# Side-chain replacements in a nanobody against a ribonuclease P protein

The surface covered by the binder consisted of several β-strands, with exposed hydrophobic side chains, bordered by loops and helices rich in charged and polar residues. It belonged to the ribonuclease P protein component of Limosilactobacillus fermentum, and the binder was a nanobody (VHH).

Target sequence: MKKSYRIKKESDFQRVFETHNSVANHKFVIYQMQKPNQPHFRVGISVGKKVGNAVQRGWVKRRIRQTLLEVKPELKQDVDFLVIARKSAADLSMKEIKKNLVHALTLAHLFEEK

Starting binder sequence: QVQLQESGGGLVQPGSSLRLSCAASGFIFEEYLMAWVRQAPGKGPEWVSSIIEEDGLEIYATSVKGRFSISRDNPSKTLYLQMNSLRPEDSAVYYCARDNPNGGPNSMEYRGQGTQVTVSS

The two are predicted to dock like this:
Amino acid sequence: MKKSYRIKKESDFQRVFETHNSVANHKFVIYQMQKPNQPHFRVGISVGKKVGNAVQRGWVKRRIRQTLLEVKPELKQDVDFLVIARKSAADLSMKEIKKNLVHALTLAHLFEEK
Amino acid sequence: QVQLQESGGGLVQPGSSLRLSCAASGFIFEEYLMAWVRQAPGKGPEWVSSIIEEDGLEIYATSVKGRFSISRDNPSKTLYLQMNSLRPEDSAVYYCARDNPNGGPNSMEYRGQGTQVTVSS
């Protein structure tokens, strides 16, 4: 995923957290913040240490990025959001990560309305 | 029934430390995001800190970052707030809260009775 789509600054993460606009399922927590006039979304990904070692965390993070790439055309653009993997996401296949992340994004209303 | 009971508050001098505890029951503690919220007299509630999982992301309000530390012990169903370098502006009733992750913005759904922290010079 291109660097322009990534939230990198800790202050930007903090601003999104402070909205308390969050939803979750058993696998993921989504925080979001409206960003009027932003040309495309930005996403921050956090995978905690309980998910596994650095290799396992990298695997989960790559699967999250792949899912976001696949659904990118359907996502709202005027938003910053955070994807936080819960420890129960550690053992998920790529198909299961996609299923559960798409579900969490739907609960967060992050898909464009038709 | 969901129950949260805060303890560990007190009257202390500026620069002191206190450790707050919150005993939780009536729900599967480890499935929920937990938070501390404080309320000073005549002011609205102010979020202080959240913790997602026992070893997960810890989030702090800018006013307390670097001085406060949140932790949780899932086996004992207990949430903690270590408060260091206390200031008079930290004086408030501190509440433990269960965040409702599917309830939308401002959805911290349960608080206990609170524990009073008073920092007085």
């Amino acid at each position: 995923m291109k660097k322009s789509y990534r939230i990198k600054k800790e202050s930007d993460f903090q601003r999104v957290f402070e909205t308390h606009n969050s939803v979750a399922n058993h696998k993921f927590v989504i925080y979001q913040m409206q960003k009027p006039n932003q040309p495309h979304f930005r996403v921050g990904i956090s995978v905690g240490k309980k998910v596994g070692n650095a290799v396992q965390r990298g695997w989960v993070k790559r699967r999250i990025r792949q899912t976001l790439l696949e659904v990118k055309p359907e996502l709202k653009q005027d938003v910053d959001f955070l994807v936080i993997a819960r420890k129960s996401a550690a053992d998920l296949s790529m198909k299961e990560i996609k299923k559960n992340l798409v579900h969490a994004l739907t609960l967060a209303h992050l898909f464009e309305e038709k | 029934q969901v129950q949260l009971q805060e303890s560990g508050g007190g009257l202390v001098q500026p620069g002191s430390s206190l450790r707050l505890s919150c005993a939780a029951s009536g729900f599967i503690f480890e499935e929920y995001l937990m938070a501390w919220v404080r309320q000073a007299p005549g002011k609205g509630p102010e979020w202080v800190s959240s913790i997602i999982e026992e070893d997960g992301l810890e989030i702090y309000a800018t006013s307390v970052k670097g001085r406060f530390s949140i932790s949780r012990d899932n086996p004992s169903k207990t949430l903690y707030l270590q408060m260091n370098s206390l200031r008079p502006e930290d004086s408030a009733v501190y509440y433990c809260a269960r965040d409702n992750p599917n309830g939308g913005p401002n959805s911290m759904e349960y608080r206990g009775q609170g524990t009073q922290v008073t920092v007085s010079s």

All structures and binding outcomes described here came from prediction, and none was measured. Residues were numbered sequentially along each chain, not by an antibody scheme. Each design was made from, and compared with, the best design up to that point, called the reference.

## 1. E31T

With E31T, binding was expected to decrease relative to the reference, here the starting binder. In CDR1, E31 had only grazed target H26 and R86, and the threonine variant could not be placed reliably. The loss of a negative charge near the arginine may have mattered, but such light contacts offered no firm explanation.

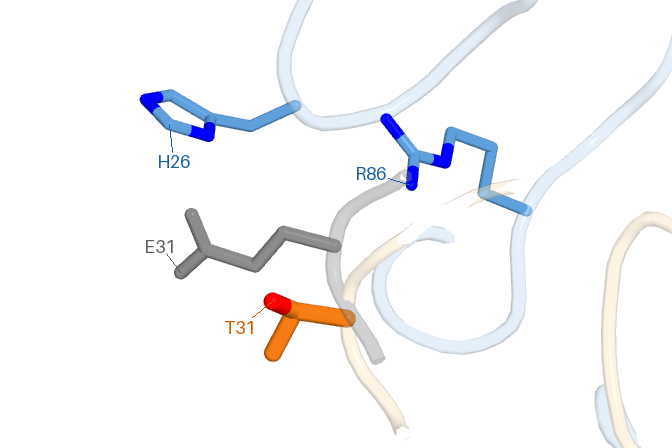
E31T beside target H26 and R86, with the old side chain in gray, the new one in orange and target residues in blue. Throughout, dashed lines are the polar contacts of just the one model drawn; the text counts only contacts that most of the models share.

## 2. D55G

With D55G in place, the binder was predicted to underperform the reference. D55 in CDR2 had rested against target K50, whereas the glycine variant had no dependable binding position. Glycine removed an acidic side chain next to a lysine and may also have loosened the loop.

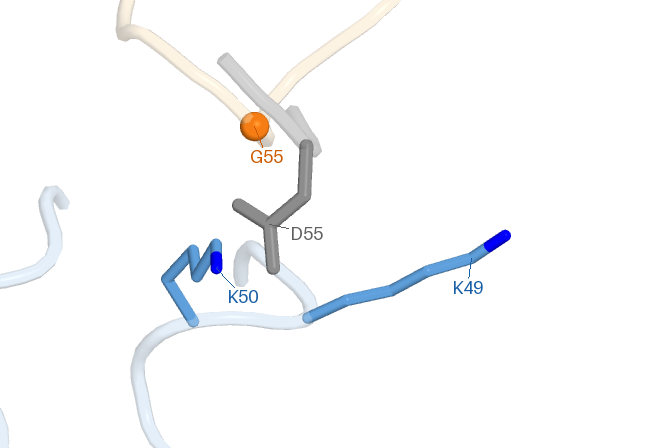
D55G with target K49 and K50.

## 3. L33D

The L33D variant was predicted to bind the target worse than the reference. L33 in CDR1 had made a hydrophobic contact with target V29, and no convincing complex emerged with aspartate. Burying a carboxylate against valine would probably cost its hydration without supplying a polar partner.

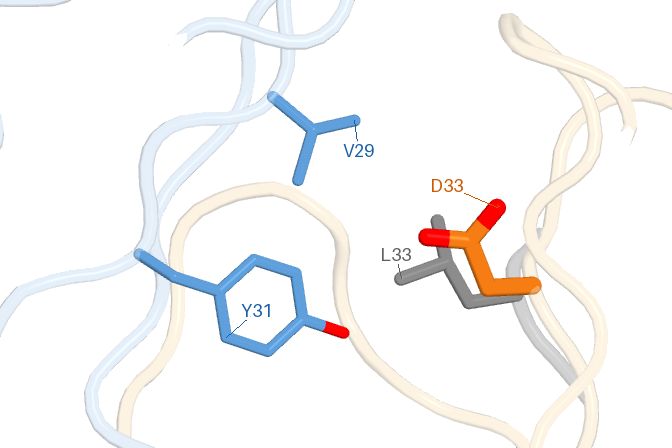
L33D laid onto the earlier design's pose, with target V29 and Y31.

## 4. P101W

In terms of computed binding, P101W was neither a gain nor a loss. P101 in CDR3 had lain against target A24, with a hydrogen bond between their backbones. Tryptophan lacked that bond but spread over target V23, A24, V29 and R86. Binder G103 and S107 gained hydrogen bonds to the backbones of target S22 and H20, respectively, while binder L33 lost its contact with target V29. These changes apparently offset one another, and proline was kept.

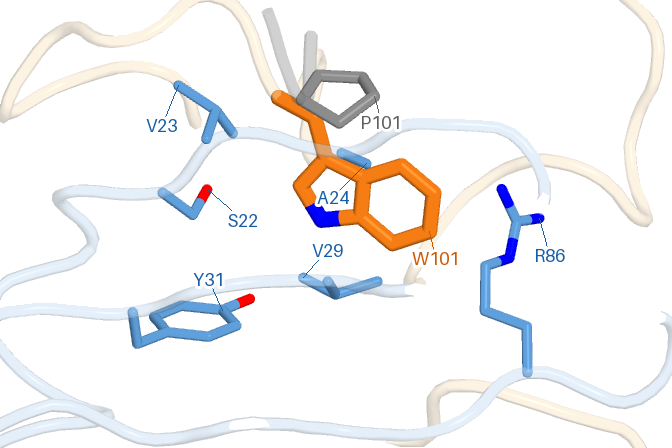
P101W with target S22, V23, A24, V29, Y31 and R86.

## 5. L57K

Once L57K was introduced, binding was expected to fall below that of the reference. L57 in CDR2 had nestled against target F17 and I84, and the lysine variant found no well-defined position. A charged amine was probably a poor match for this hydrophobic patch.

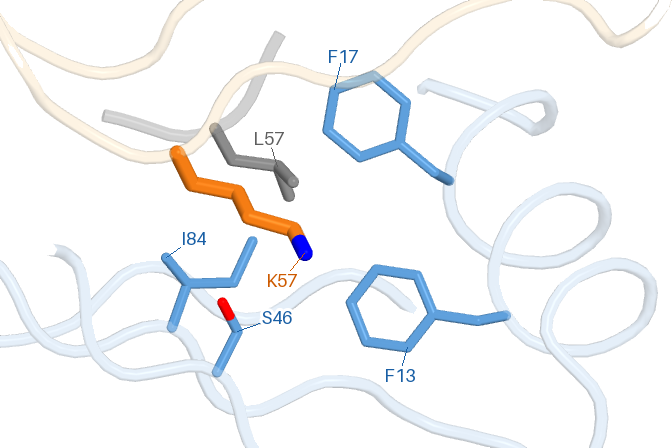
L57K with target F13, F17, S46 and I84.

## 6. I59W

Carrying I59W, the binder underperformed the reference in the predictions. I59 in CDR2 had leaned on the ring of target F17, but the arrangement with tryptophan was uncertain. Both side chains are hydrophobic, so the bulk or shape of the indole was the likelier difficulty.

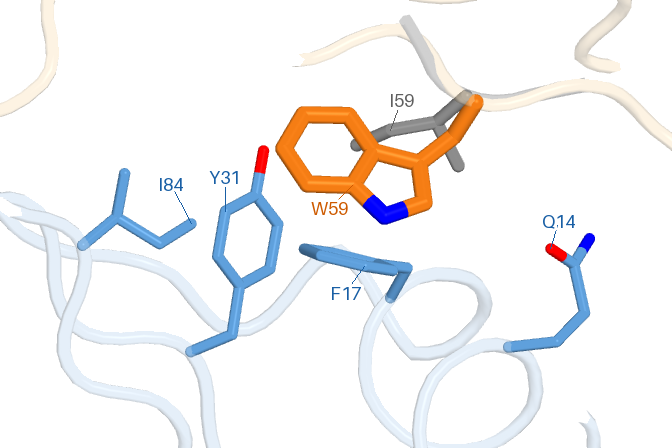
I59W laid onto the earlier design's pose, with target Q14, F17, Y31 and I84.

## 7. E31N

The E31N variant was modelled as a weaker binder than the reference. The marginal contact of E31 with target H26 and R86 gave way to an unresolved interface. Two neutral polar replacements had now fared worse, suggesting a role for the charge or length of glutamate.

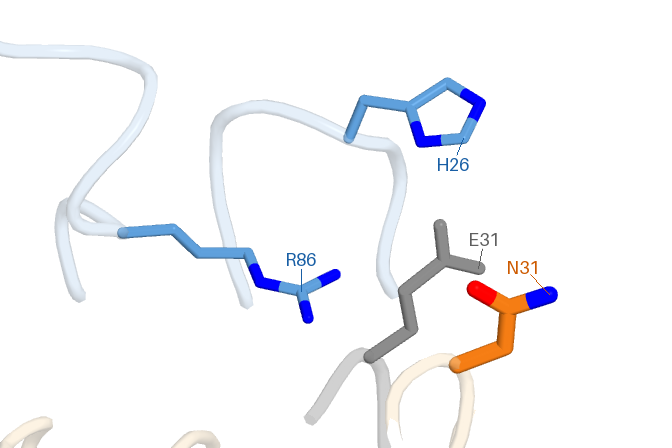
E31N with target H26 and R86.

## 8. I59W+N102D+G103D

For predicted binding, I59W+N102D+G103D was a step backward. In the reference, I59 met target F17, N102 in CDR3 brushed target V23, A24 and L107, and G103 had no consistent partner. The variant could not be positioned with confidence. Because I59W had been unfavorable alone, the effect of the two aspartates remained unknown.

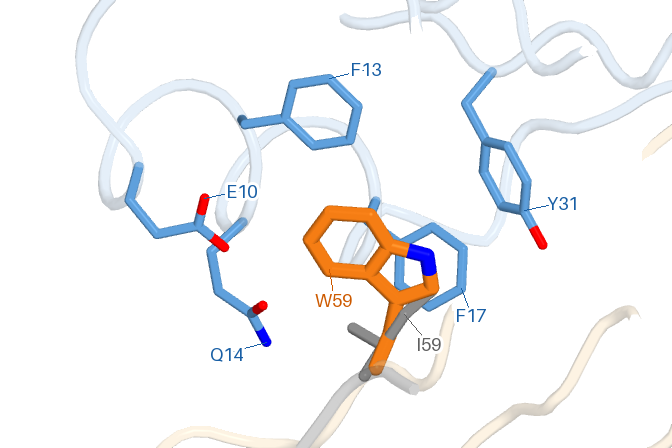
The I59W replacement with target E10, F13, Q14, F17 and Y31.

## 9. I59L

With I59L, binding was expected to weaken relative to the reference. Isoleucine had contacted target F17, and its isomer leucine yielded no reliable complex. Together with the tryptophan result, this suggested that the site favored the β-branched shape of isoleucine and that hydrophobicity alone was insufficient.

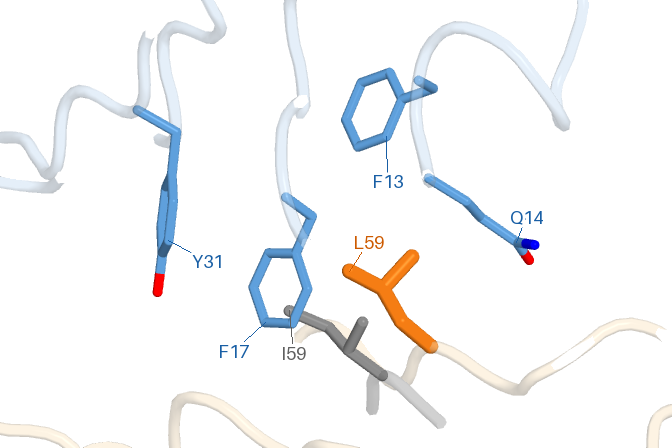
I59L with target F13, Q14, F17 and Y31.

## 10. D55W

With D55W in place, the binder was predicted to trail the reference. Aspartate had sat against target K50, while the contacts of tryptophan could not be assigned. Both removing and enlarging the side chain had been unfavorable, consistent with a preference for a small acidic residue beside this basic edge.

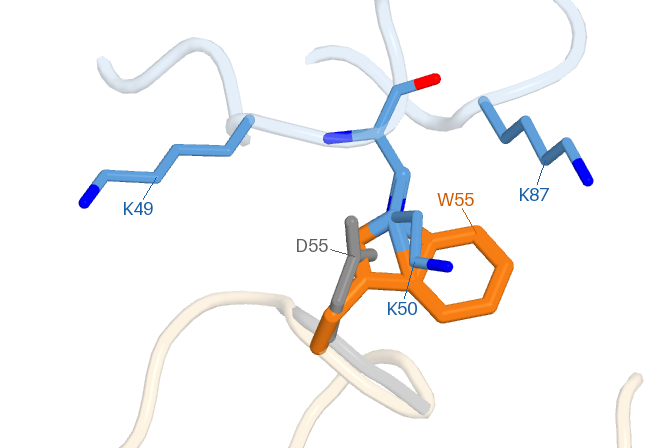
D55W with target K49, K50 and K87.

## 11. P105T

The P105T variant was predicted to bind the target better and became the reference. P105 in CDR3 had pressed against target N21, which threonine only skimmed. The contacts therefore did not explain the gain, although release of the backbone constraint imposed by proline may have let the loop settle more favorably.

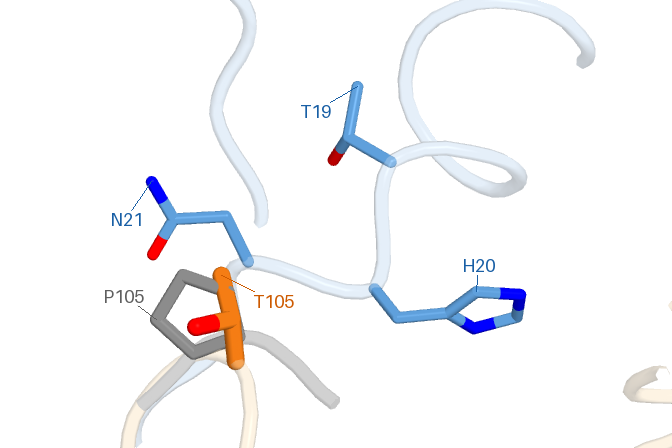
P105T with target T19, H20 and N21.

## 12. G104Q

In terms of modelled binding, G104Q was level with the reference and was not carried forward. G104 in CDR3 had lightly touched target S22, and glutamine made a similarly faint contact with target V23. The added side chain seemed to contribute little in this version of the loop.

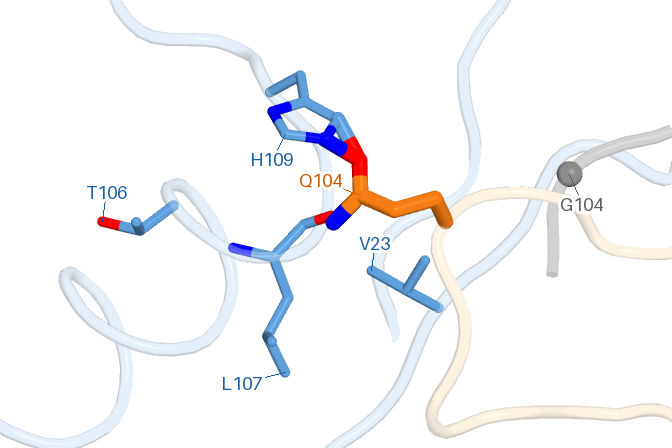
G104Q with target V23, T106, L107 and H109, the old binder laid onto the new pose.

## 13. E53W+D55W+P101L

Once E53W+D55W+P101L was introduced, binding was expected to drop far below that of the reference. E53 in CDR2 had lain along target K87 and hydrogen-bonded to its backbone, D55 had met target K50, and P101 had grazed target A24. No credible binding mode emerged for the variant. Exchanging two acids for bulky rings beside lysines was a plausible cause, but the share of each replacement was not isolated.

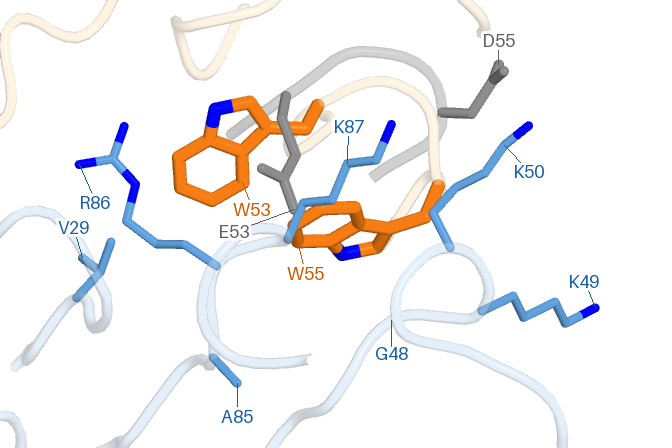
D55W and E53W with target V29, G48, K49, K50, A85, R86 and K87.

## 14. G56S+D99Q+G103Y

With G56S+D99Q+G103Y in place, the binder was predicted to outperform the reference, and all three replacements were carried forward alongside P105T. G56 in CDR2 had lacked a stable contact, whereas serine rested on target K49 and hydrogen-bonded to its backbone. In CDR3, position 99 only brushed target S22 before and after, and neither glycine nor tyrosine at 103 held a steady contact.

Elsewhere, the backbone of binder D55 gained a hydrogen bond to target K49, and binder L57 exchanged its contact with target F17 for one with G48. Closer engagement of CDR2 offered one explanation, but no single replacement could be credited.

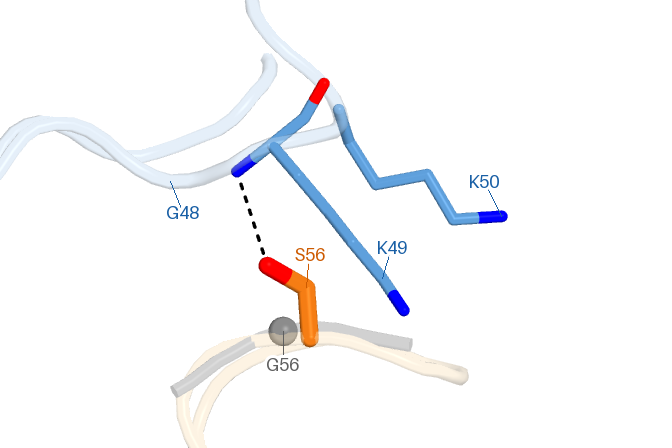
The G56S replacement with target G48, K49 and K50.

## 15. L33H+E54D+L57Y

The L33H+E54D+L57Y variant was predicted to bind far worse than the reference. L33 had covered target V29, L57 had lain against target G48 and I84, and E54 in CDR2 had scarcely reached target K50. The placement of the variant was uncertain. Losing both leucines to more polar rings probably disrupted hydrophobic packing, though a contribution from E54D could not be excluded.

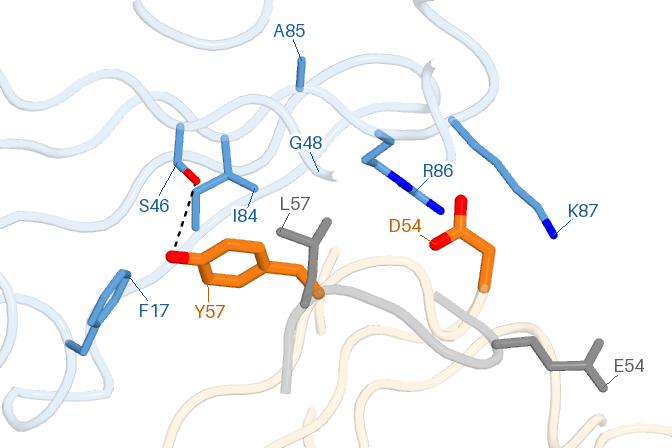
L57Y and E54D with target F17, S46, G48, I84, A85, R86 and K87.

## 16. I52N+E53D+Q99Y

For computed binding, I52N+E53D+Q99Y was a large step backward. I52 in CDR2 had packed against target V29 and I84. E53 had lain against target R86, forming a salt bridge with it and a hydrogen bond to the backbone of target K87.

The variant adopted a different pose. Binder N52 met target F17 and hydrogen-bonded to target Y31, which binder D53 barely reached. Binder Y99 lay against target F17 and E18 and hydrogen-bonded to the latter. These new contacts apparently did not make up for the lost hydrophobic and ionic ones.

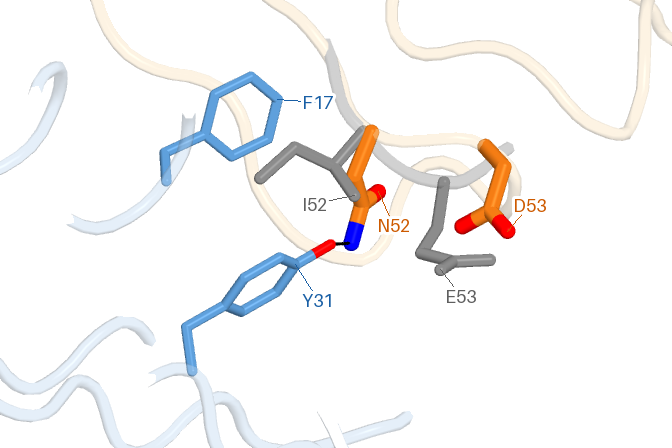
I52N and E53D with target F17 and Y31, the old binder laid onto the new pose.

## 17. G104Q

With G104Q added to the current reference, binding was expected to increase greatly, and the variant became the new reference. Glycine and glutamine alike only skimmed target S22 and V23, so direct contacts did not explain the gain. Elsewhere, binder L33 gained packing against target A24, binder T62 a hydrogen bond to target Q14, and binder N100 one to the backbone of target S22. Binder E53 lost its packing against target R86, and binder D55 its salt bridge with target K50.

The same replacement had been neutral in design 12, before G56S+D99Q+G103Y was present. Its benefit thus depended on the surrounding sequence, perhaps because replacing a flexible glycine steadied the altered CDR3.

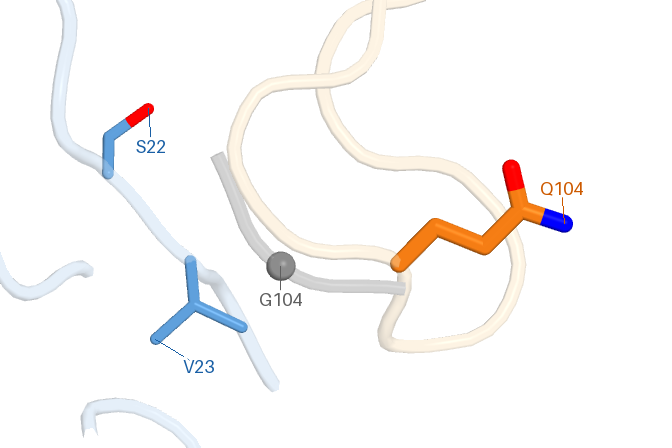
G104Q with target S22 and V23.

## 18. Y103N

Carrying Y103N, the binder fell short of the reference in the predictions. Although it had no steady partner in design 14, binder Y103 now packed against target N25, H26, H103 and L107. Asparagine only grazed target V23 and L107. Binder L33, T62 and N100 also lost interactions with target A24, Q14 and V23, respectively. The broad aromatic ring probably covered a patch that the small amide could not.

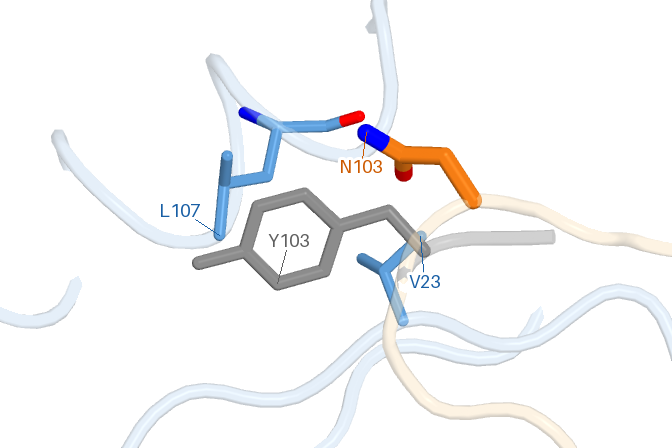
Y103N with target V23 and L107, the old binder laid onto the new pose.

## 19. L33F

The L33F variant was predicted to bind less well than the reference. Leucine had contacted target A24 and V29, whereas phenylalanine kept only V29 and the pose shifted. Binder E53 and S56 gained packing against target R86 and K50, respectively, and binder Q99 gained a hydrogen bond to the backbone of target H20. However, binder I52 left target I84, and the hydrogen bonds from binder E31 to target R86 and from binder S56 to target K49 were lost. The larger ring appeared to displace the neighboring contacts.

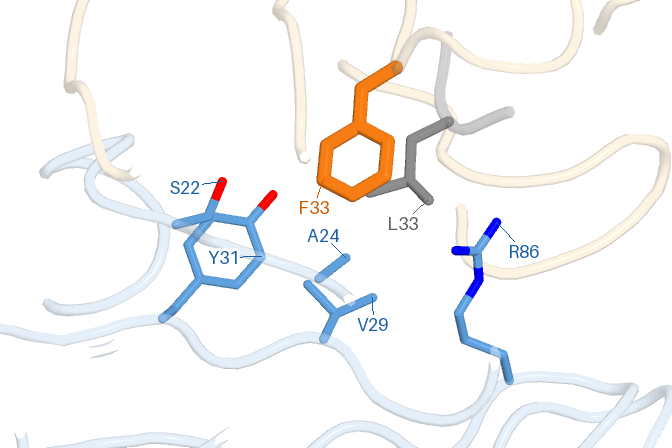
L33F with target S22, A24, V29, Y31 and R86.

## The best design and the preferences of the target

Design 17 ranked highest, with predicted binding far better than that of the starting binder and a confidently modelled interface. It carried G56S+D99Q+G103Y+G104Q+P105T.

Final binder sequence: QVQLQESGGGLVQPGSSLRLSCAASGFIFEEYLMAWVRQAPGKGPEWVSSIIEEDSLEIYATSVKGRFSISRDNPSKTLYLQMNSLRPEDSAVYYCARQNPNYQTNSMEYRGQGTQVTVSS

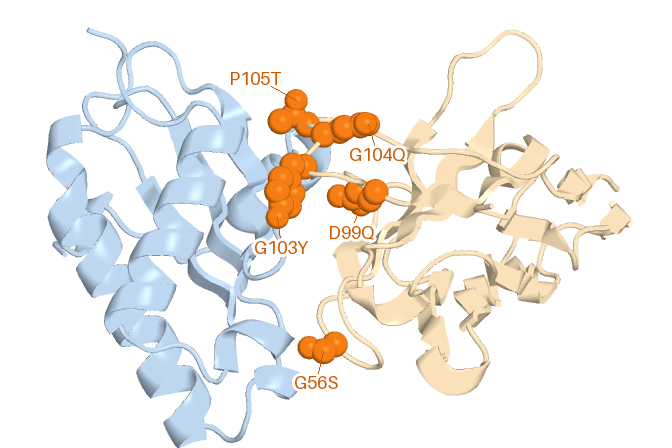
The whole final complex, with the target in pale blue, the binder in pale orange and the side chains that differ from the start as orange spheres.

The predictions favored an aliphatic center, with binder L33 on target A24 and V29, I52 on target V29 and I84, L57 on target G48 and I84, and I59 on target F17 and Y31. Along the basic edge formed by target K49, K50, R86 and K87, they favored acidic or small polar residues, namely binder E31, E53, D55 and S56. The final hydrogen bonds there involved backbone atoms, so charge was probably only part of the reason. Positions 52, 53 and 56 were never varied alone, and framework residues W47, Y60, T62 and K65, which engaged target E10, Q14, E18 and H20, were not varied at all.

In CDR3, the predictions favored an aromatic residue at 103, threonine over proline at 105 and, given the other retained replacements, glutamine over glycine at 104. The amide-bearing binder residues Q99, N100 and N106 supplied hydrogen bonds around target S22. The changes to avoid, according to the predictions, were charge or large rings in the aliphatic center, altered branching at binder position 59, and loss of the acids at binder positions 31 and 55.